# Fitting a minibinder to urease accessory protein UreF

The binder covers a surface of helices and loops on urease accessory protein UreF from Rhodobacterales, where exposed hydrophobic side chains lie among charged residues and accessible backbone groups. All structures and binding effects here are predictions, not measurements, and may be mistaken.

Target sequence: MHDAQFLTLAQWLSPAYPVGAFAWSHGLERTIGRGDLHDAQGLADWLSDVLDHGAGRSDAILLCAAHGADDVAPVADLAAVLAPSRERRMETLQQGAAFAATTRAVWGLDLPDMAYPVAVGRAARLMDLPVQPVAQLWLQSFASNLVQAAQRLMPLGQTQAQQIVAGLAPLCIRIGAEATRASLDDIGSATFAVDTAAMQHNTQYSRIFRS

Starting minibinder, 94 residues: SEKERQRKLNRILIKAKKDLLEIAKGMVNIQIGGEVLEDGTVKVLVIIKDTEDGDETFSPEEKKYYMEILEEGKKNLLKKLKENGFNAEIEVRV

Predicted complex (target, then binder):
Amino acid sequence: MHDAQFLTLAQWLSPAYPVGAFAWSHGLERTIGRGDLHDAQGLADWLSDVLDHGAGRSDAILLCAAHGADDVAPVADLAAVLAPSRERRMETLQQGAAFAATTRAVWGLDLPDMAYPVAVGRAARLMDLPVQPVAQLWLQSFASNLVQAAQRLMPLGQTQAQQIVAGLAPLCIRIGAEATRASLDDIGSATFAVDTAAMQHNTQYSRIFRS
Amino acid sequence: SEKERQRKLNRILIKAKKDLLEIAKGMVNIQIGGEVLEDGTVKVLVIIKDTEDGDETFSPEEKKYYMEILEEGKKNLLKKLKENGFNAEIEVRV
């Protein structure tokens, strides 16, 4: 990765880049509210699951597919379908539109409004950024945003927060590398497993999924 | 391969979710859960909810409307799964 490409990527994924509010917590707020998660180790374990088996992996695969696709529209359509809720679908579309608007204005890119990971992947293609470091930094940014959310919801010090983010780096590196080789068809496995667990955890448990 | 079988299942369930979202004009939350048992049977649960948290706010008329959409979707999903070599059990809920 060239120096200019690295600085561009760092700018895109910095906390200062204007992508809007991150209100969707991927179940973090509910998990803390139930008392199921109450310390730094529990948070690190929960984040590992979301990164490896949930939205982290799904977003990274969407980003890589958007980077590699000649026609990005099918990838963008899939991202909207795969969103776990109407609320998350709206948020990822708003974040992607904000990212695209600023990135068009700064670099003059022909970048449509799309879901956030798709917009970042497409922009990286248009700027000739190698996709693997983009996916890896995306995952670290994803984790860091959720750690910041956790700091507002539970007792978590700034040093503990940074220790968690640093501790997740090997996972972000692995998932980001795997995402460059993954099929869009692999996303369904992670998404449906998470949805099934959420259904079993809520009062909506059916006899089909009763264990 | 087991990975290829799982990928095929994922495509079918994603298409089903897409079709349901189009009929509902994206105005509801749709969850699809799926599990493959040791004997190869696929258990599927499809839920339409008004809110992310699952609190029920649909009127009786809305419940009937979305249940009718789900029953038709269940028939189509069962047919698609059978055509692709899956034995499936599907439950639908509003």

At the start, the binder's first helix runs from target Asp185 and Asp186 past Phe192 to Val81. Its first two strands meet target Phe192, Thr196 and Met199, while its loops reach target Trp24, Arg30, Arg86 and Arg89.

Every mutation is in the binder. Each mutant is built on and compared with the current lead, the best design up to that point.

## Mutant 1

Q: What does changing Asp50 to Glu, in a loop, do?

A: Computed binding goes up, and this becomes the current lead. Asp50 has a backbone hydrogen bond to target Arg86, whereas Glu50 has no lasting contact. The binder shifts, and its Ile14 leaves target Leu78. These contacts do not explain the gain.

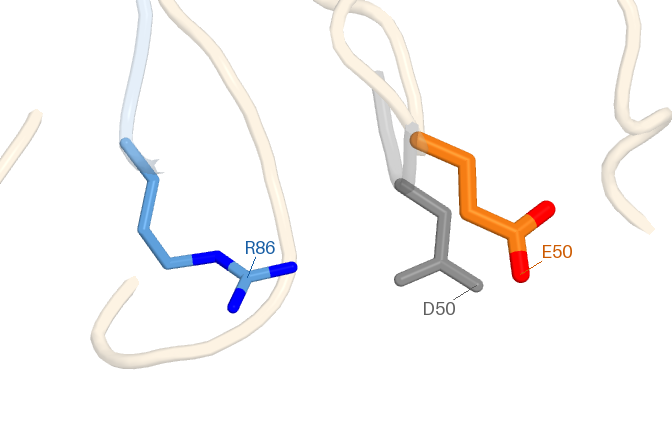
Asp50 to Glu near target Arg86, with the old side chain gray, the new one orange and target residues blue. These views use one predicted model apiece and draw its polar contacts as dashes; only those that persist from model to model count as bonds in the text.

## Mutant 2

Q: How does Glu35 to Gln, in the first strand, fare?

A: It ranks about the same and is not kept. Glu35 only grazes target Arg207; neutral Gln35 rests against target Ile208 and Phe209 and hydrogen-bonds to the latter's backbone. As the binder moves, its Leu45 gains target Tyr205, but its Asp53 loses a salt bridge to target Arg30. The changes may cancel out.

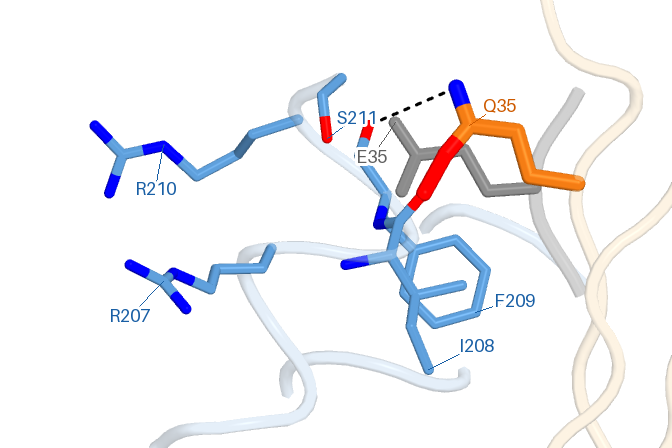
Glu35 to Gln beside target Arg207, Ile208 and Phe209.

## Mutant 3

Q: What follows from Met27 to Glu in a loop, with Ile30 to Val and Glu35 to Gln in the first strand?

A: The trio is predicted to boost binding, and all three are carried forward. In a shifted pose, Glu27 makes a backbone hydrogen bond to target Arg86, which Met27 only brushes in the preceding lead. Position 30 has no stable contact either way, and position 35 trades faint contact with target Arg207 for faint contact with target Thr196 and Gln200. An acid near arginine may help, but no single mutation can take the credit.

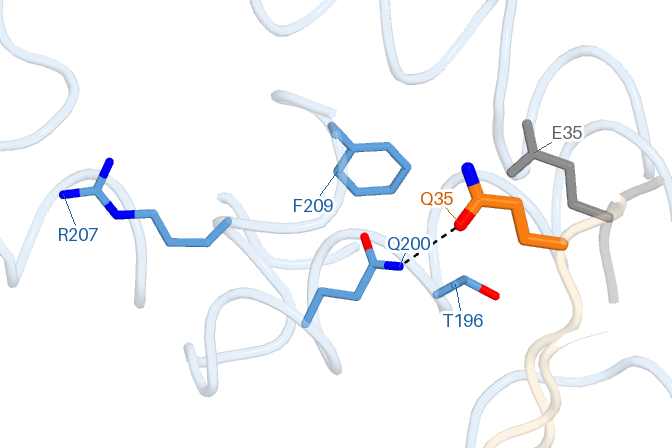
Glu35 to Gln with target Thr196, Gln200, Arg207 and Phe209.

## Mutant 4

Q: What about Arg7 to Tyr and Leu13 to Arg in the first helix, plus Gln35 to His?

A: The predicted loss is large. Tyr7 replaces a salt bridge to target Asp186 with a hydrogen bond, and Arg13 puts a charged residue against target Phe192. The binder shifts, and its Asn10 and Arg11 each lose a contact with target Asp185. These changes plausibly outweigh His35 reaching target Tyr205 and Phe209 and binder Glu52 pairing with target Arg30.

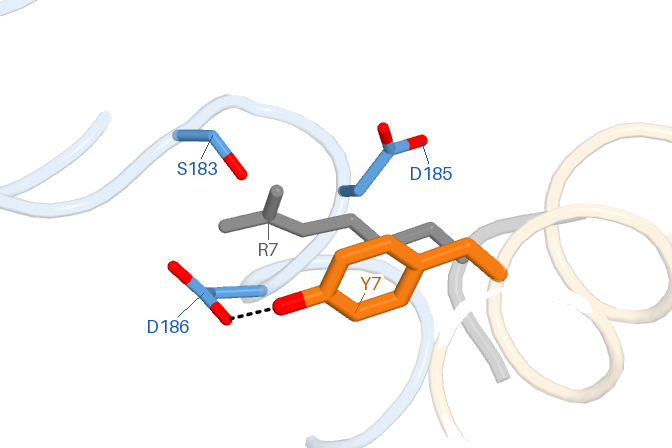
Arg7 to Tyr near target Ser183, Asp185 and Asp186.

## Mutant 5

Q: How do Asn29 to Thr and Gly34 to Val, both in the first strand, affect binding?

A: The mutant ranks higher and becomes the current lead. Thr29 retains contact with target Ser85 and a hydrogen bond to the backbone of target Arg86, but gives up one to target Glu87. Val34 keeps the backbone bond to target Thr196 and adds packing against target Phe192.

The binder resettles: its Val28 and Ile32 gain backbone hydrogen bonds to target Arg89 and Asp195, respectively, and its Gln31 also meets that aspartate. Threonine and valine are beta-branched and favor strands, so together they may steady this edge.

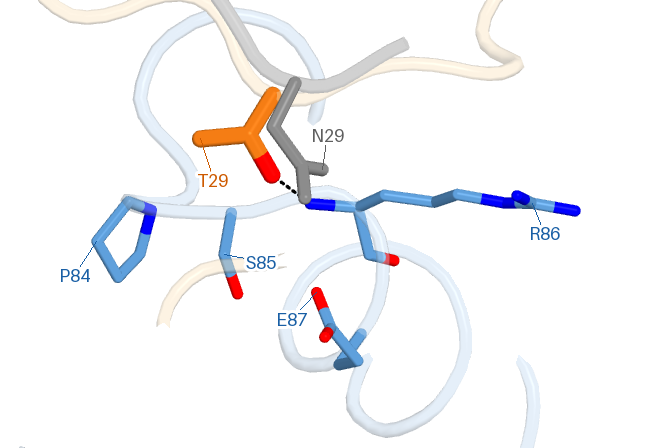
Asn29 to Thr alongside target Pro84, Ser85, Arg86 and Glu87.

## Mutant 6

Q: In the same strand, what comes of Thr29 to Glu with Gln31 to Leu?

A: Computed binding goes down sharply. Glu29 still touches target Ser85 but loses the bond to the backbone of target Arg86, while Leu31 sets a nonpolar group against charged target Asp195. Binder Lys17, Val28 and Glu52 also lose contacts with target Ala83, Arg89 and Trp24, respectively. The pair seems to unsettle a wider polar network.

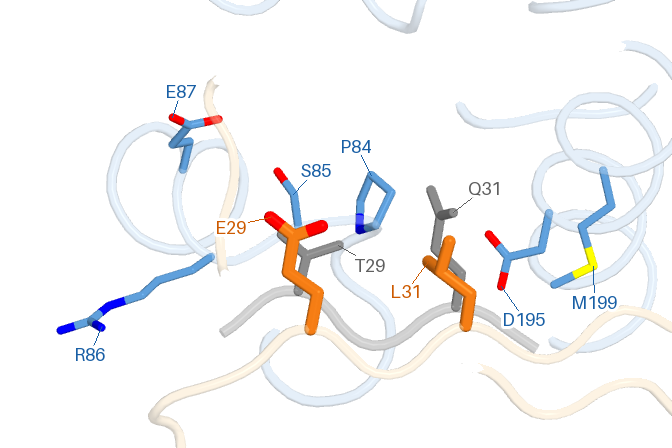
Thr29 to Glu and Gln31 to Leu with target Ser85, Arg86, Glu87 and Asp195.

## Mutant 7

Q: What happens with Lys3 to Tyr and Arg7 to Ile in the first helix, and Ile47 to Phe in the second strand?

A: The mutant ranks far lower, and its placement on the target is uncertain. In the current lead, Lys3 hardly reaches target Asp186, Arg7 forms a salt bridge with it, and Ile47 lies against target Met199 and Tyr205. Losing the charge pair or crowding the hydrophobic patch could be responsible.

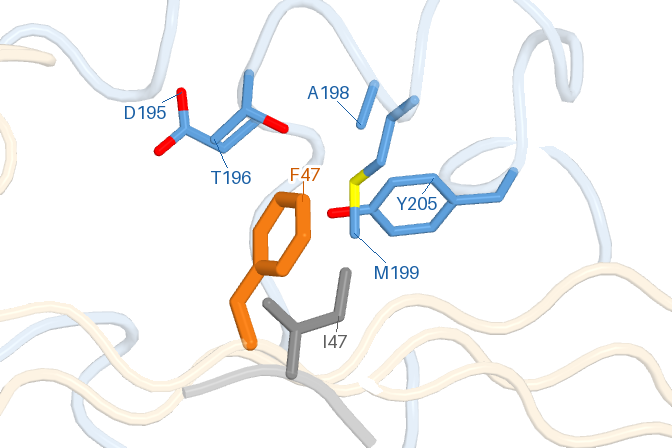
Ile47 to Phe near target Asp195, Met199 and Tyr205.

## Mutant 8

Q: What is the effect of Lys17 to Phe in the first helix, Leu37 to His in the first strand and Glu52 to Gln in a loop?

A: They are predicted to be very harmful together, and no reliable complex emerges. Lys17 hydrogen-bonds to the backbone of target Val81 and Ala83, which a phenylalanine side chain cannot do. Neutral Gln52 cannot keep the salt bridge to target Arg30, while Leu37 has only a glancing contact with target Ser211 to lose. Either polar loss may matter.

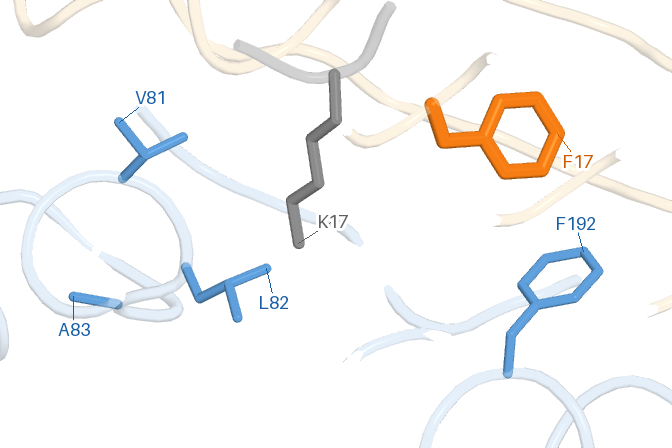
Lys17 to Phe with target Val81, Leu82, Ala83 and Phe192.

## Mutant 9

Q: Where do Leu13 to Met and Leu21 to Val in the first helix, with Asp53 to Gly in a loop, leave the design?

A: The set is predicted to diminish binding. Met13 still covers target Phe192, but the shorter Val21 meets target Arg89 instead of Val81, and Gly53 gives up a salt bridge to target Arg30. Binder Lys17 and Gln35 lose hydrogen bonds to the backbone of target Val81 and Phe209, and binder Arg93 leaves target Tyr205. Several small losses may add up.

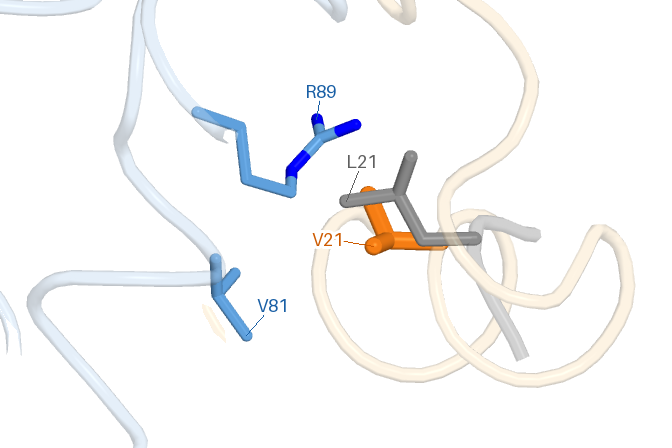
Leu21 to Val near target Val81 and Arg89.

## Mutant 10

Q: How does binding respond to Arg93 to Gln, in the third strand?

A: The mutation is predicted to be harmless, but the current lead stays. Both side chains lean on target Tyr205, suggesting that this contact needs no positive charge.

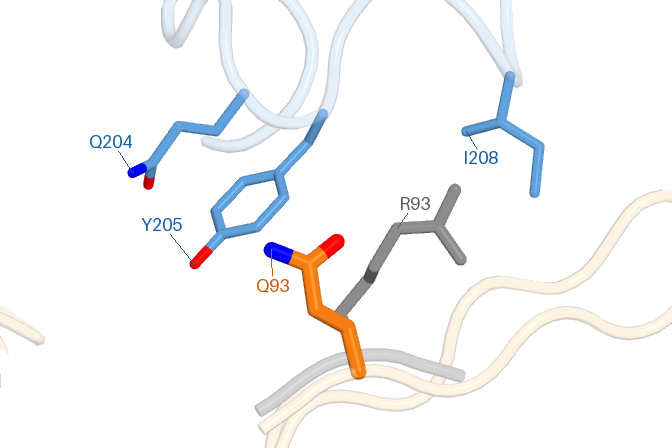
Arg93 to Gln beside target Gln204, Tyr205 and Ile208.

## Mutant 11

Q: What does Val34 to Leu do in the first strand?

A: Computed binding holds about level, and valine stays. Leu34 keeps the backbone bond to target Thr196 but no longer presses against target Phe192, and binder Glu27 loses its backbone bond to target Arg86. Neither lost contact appears essential.

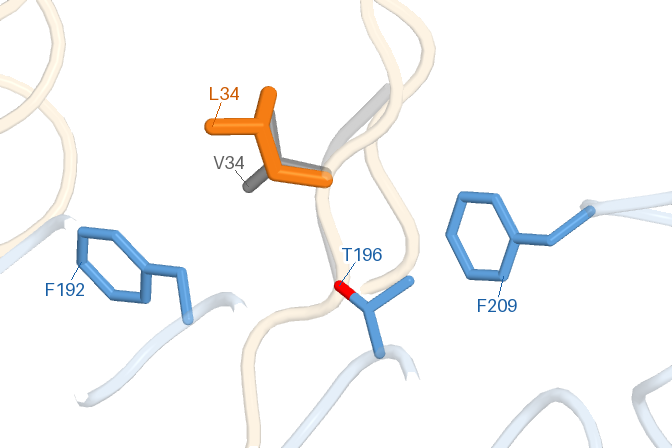
Val34 to Leu with target Phe192, Thr196 and Phe209.

## Mutant 12

Q: What if Gln6 to Asn accompanies Lys17 to Phe in the first helix?

A: There is a large predicted loss, and the binder cannot be placed with confidence. Gln6 only skims target Ser189, whereas Lys17 bonds to the backbone of target Val81 and Ala83. Two mutants with Phe17 now share this result, which points to the lysine, although it is never changed alone.

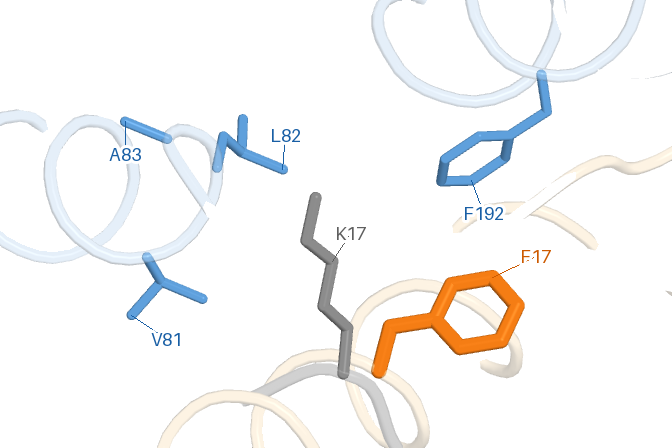
Lys17 to Phe near target Val81, Leu82, Ala83 and Phe192.

## Mutant 13

Q: How does Tyr65 to Arg, in the second helix, compare?

A: It ranks roughly level with the current lead and is not adopted. Neither residue holds a contact with the target. Binder Glu27 again loses its backbone bond to target Arg86 at no apparent cost.

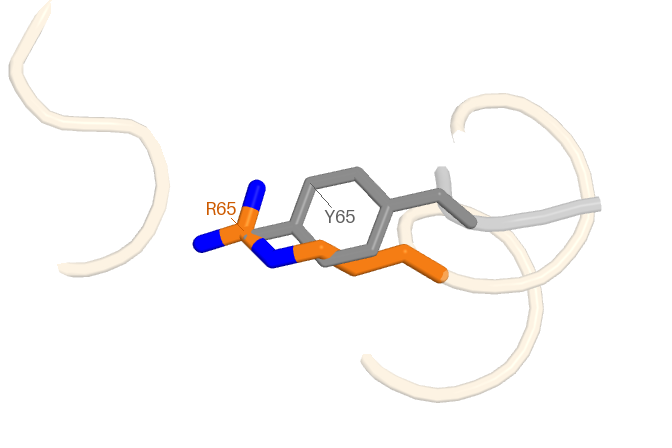
Tyr65 to Arg, with no target residue close enough to show.

## Mutant 14

Q: What results from Leu21 to Tyr in the first helix and Val34 to Tyr in the first strand?

A: Computed binding goes down steeply. Tyr21 keeps target Val81 and adds packing and a hydrogen bond with target Arg89, while Tyr34 preserves the contacts with target Phe192 and Thr196. The contacts do not account for the loss, though two bulky rings might strain the fit.

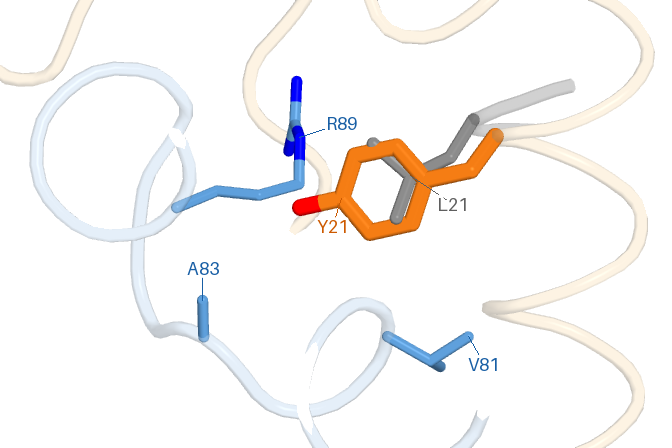
Leu21 to Tyr with target Val81, Ala83 and Arg89.

## Mutant 15

Q: What does Gly26 to Trp, in a loop, do?

A: It is predicted to be helpful and joins the current lead. Trp26 preserves glycine's backbone hydrogen bond to target Arg89 and adds packing against target Ala80, Val81 and Arg89. Binder Gln31 also gains a bond to the backbone of target Pro84. The broad indole ring probably covers surface that glycine leaves exposed, and it suits both small nonpolar neighbors and arginine.

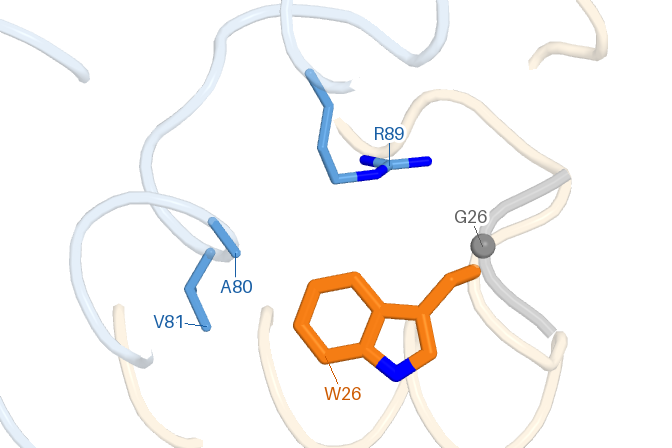
Gly26 to Trp beside target Ala80, Val81 and Arg89.

## Mutant 16

Q: What about Gly33 to His in the first strand with Glu91 to Gln in the third?

A: Predicted binding is little changed, so neither is kept. Where glycine makes only faint contacts, His33 hydrogen-bonds to target Asp195 and packs against it and target Ile208. However, Gln91 loses glutamate's contact with that isoleucine, binder Lys43 loses its bond to the isoleucine's backbone, and binder Gln31 and Ile32 lose contacts with target Asp195. It looks like an even trade.

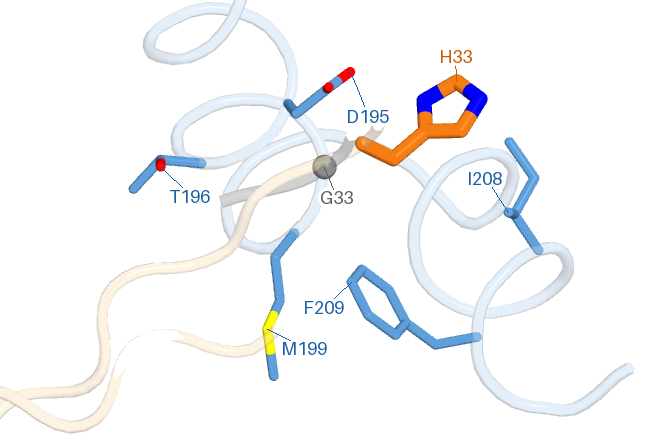
Gly33 to His with target Asp195, Ile208 and Phe209.

## Mutant 17

Q: How does Gly33 to His fare alone?

A: It ranks about the same, and glycine stays. His33 now rests on target Phe209, while binder Gln31 and Ile32 again lose contacts with target Asp195 and binder Val34 loses its backbone bond to target Thr196. Histidine seems to gain contacts at its neighbors' expense.

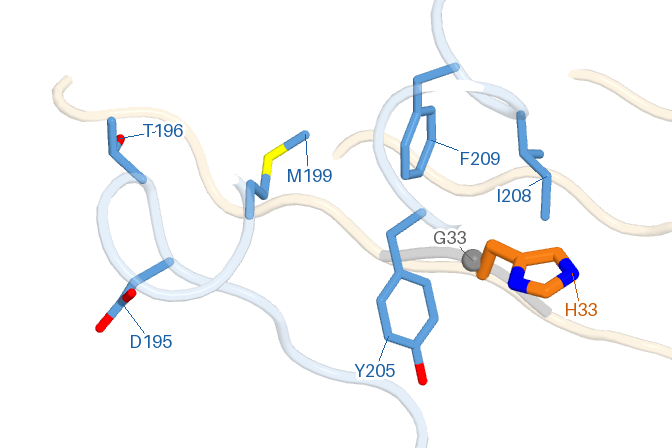
Gly33 to His near target Asp195, Thr196 and Phe209.

## The resulting design

Mutant 15 is the best overall, ranking far higher than the start, with a confidently predicted interface. It carries Gly26 to Trp, Met27 to Glu, Asn29 to Thr, Ile30 to Val, Gly34 to Val, Glu35 to Gln and Asp50 to Glu.

Final sequence: SEKERQRKLNRILIKAKKDLLEIAKWEVTVQIGVQVLEDGTVKVLVIIKETEDGDETFSPEEKKYYMEILEEGKKNLLKKLKENGFNAEIEVRV

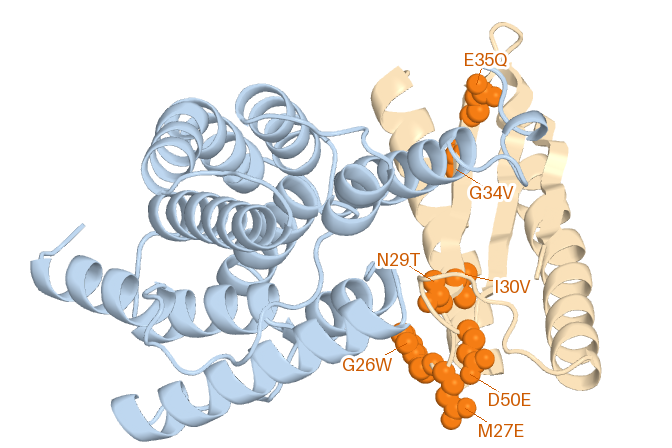
The final complex, with the target pale blue, the binder pale orange and side chains that differ from the start as orange spheres.

## What UreF wants from a binder

Along the binder's first helix, the predictions favor Arg7 and Arg11 facing the acidic patch of target Asp185 and Asp186, with Asn10 and Lys17 hydrogen-bonding to target backbone. Aliphatic binder residues Leu13, Ile14 and Leu21 cover target Leu78, Val81, Leu82 and Phe192.

In the following loop and strand, the most clearly isolated gain is a large aromatic, Trp26, against target Ala80, Val81 and Arg89. Beta-branched binder residues Thr29 and Val34 are favored as a pair, with polar Gln31 and hydrophobic Ile32 between them. Farther along, nonpolar binder Leu45 and Ile47 cover target Met199 and Tyr205, and acidic binder Glu52 pairs with target Arg30. Binder positions 33, 65 and 93 tolerate the substitutions tried.

The predictions disfavor combinations that remove binder Arg7 or Lys17, replace Thr29 and Gln31 with glutamate and leucine, or put tyrosines at both 21 and 34. These warnings all come from grouped mutations, but they suggest preserving the polar anchors and adding bulk only where there is open surface to cover.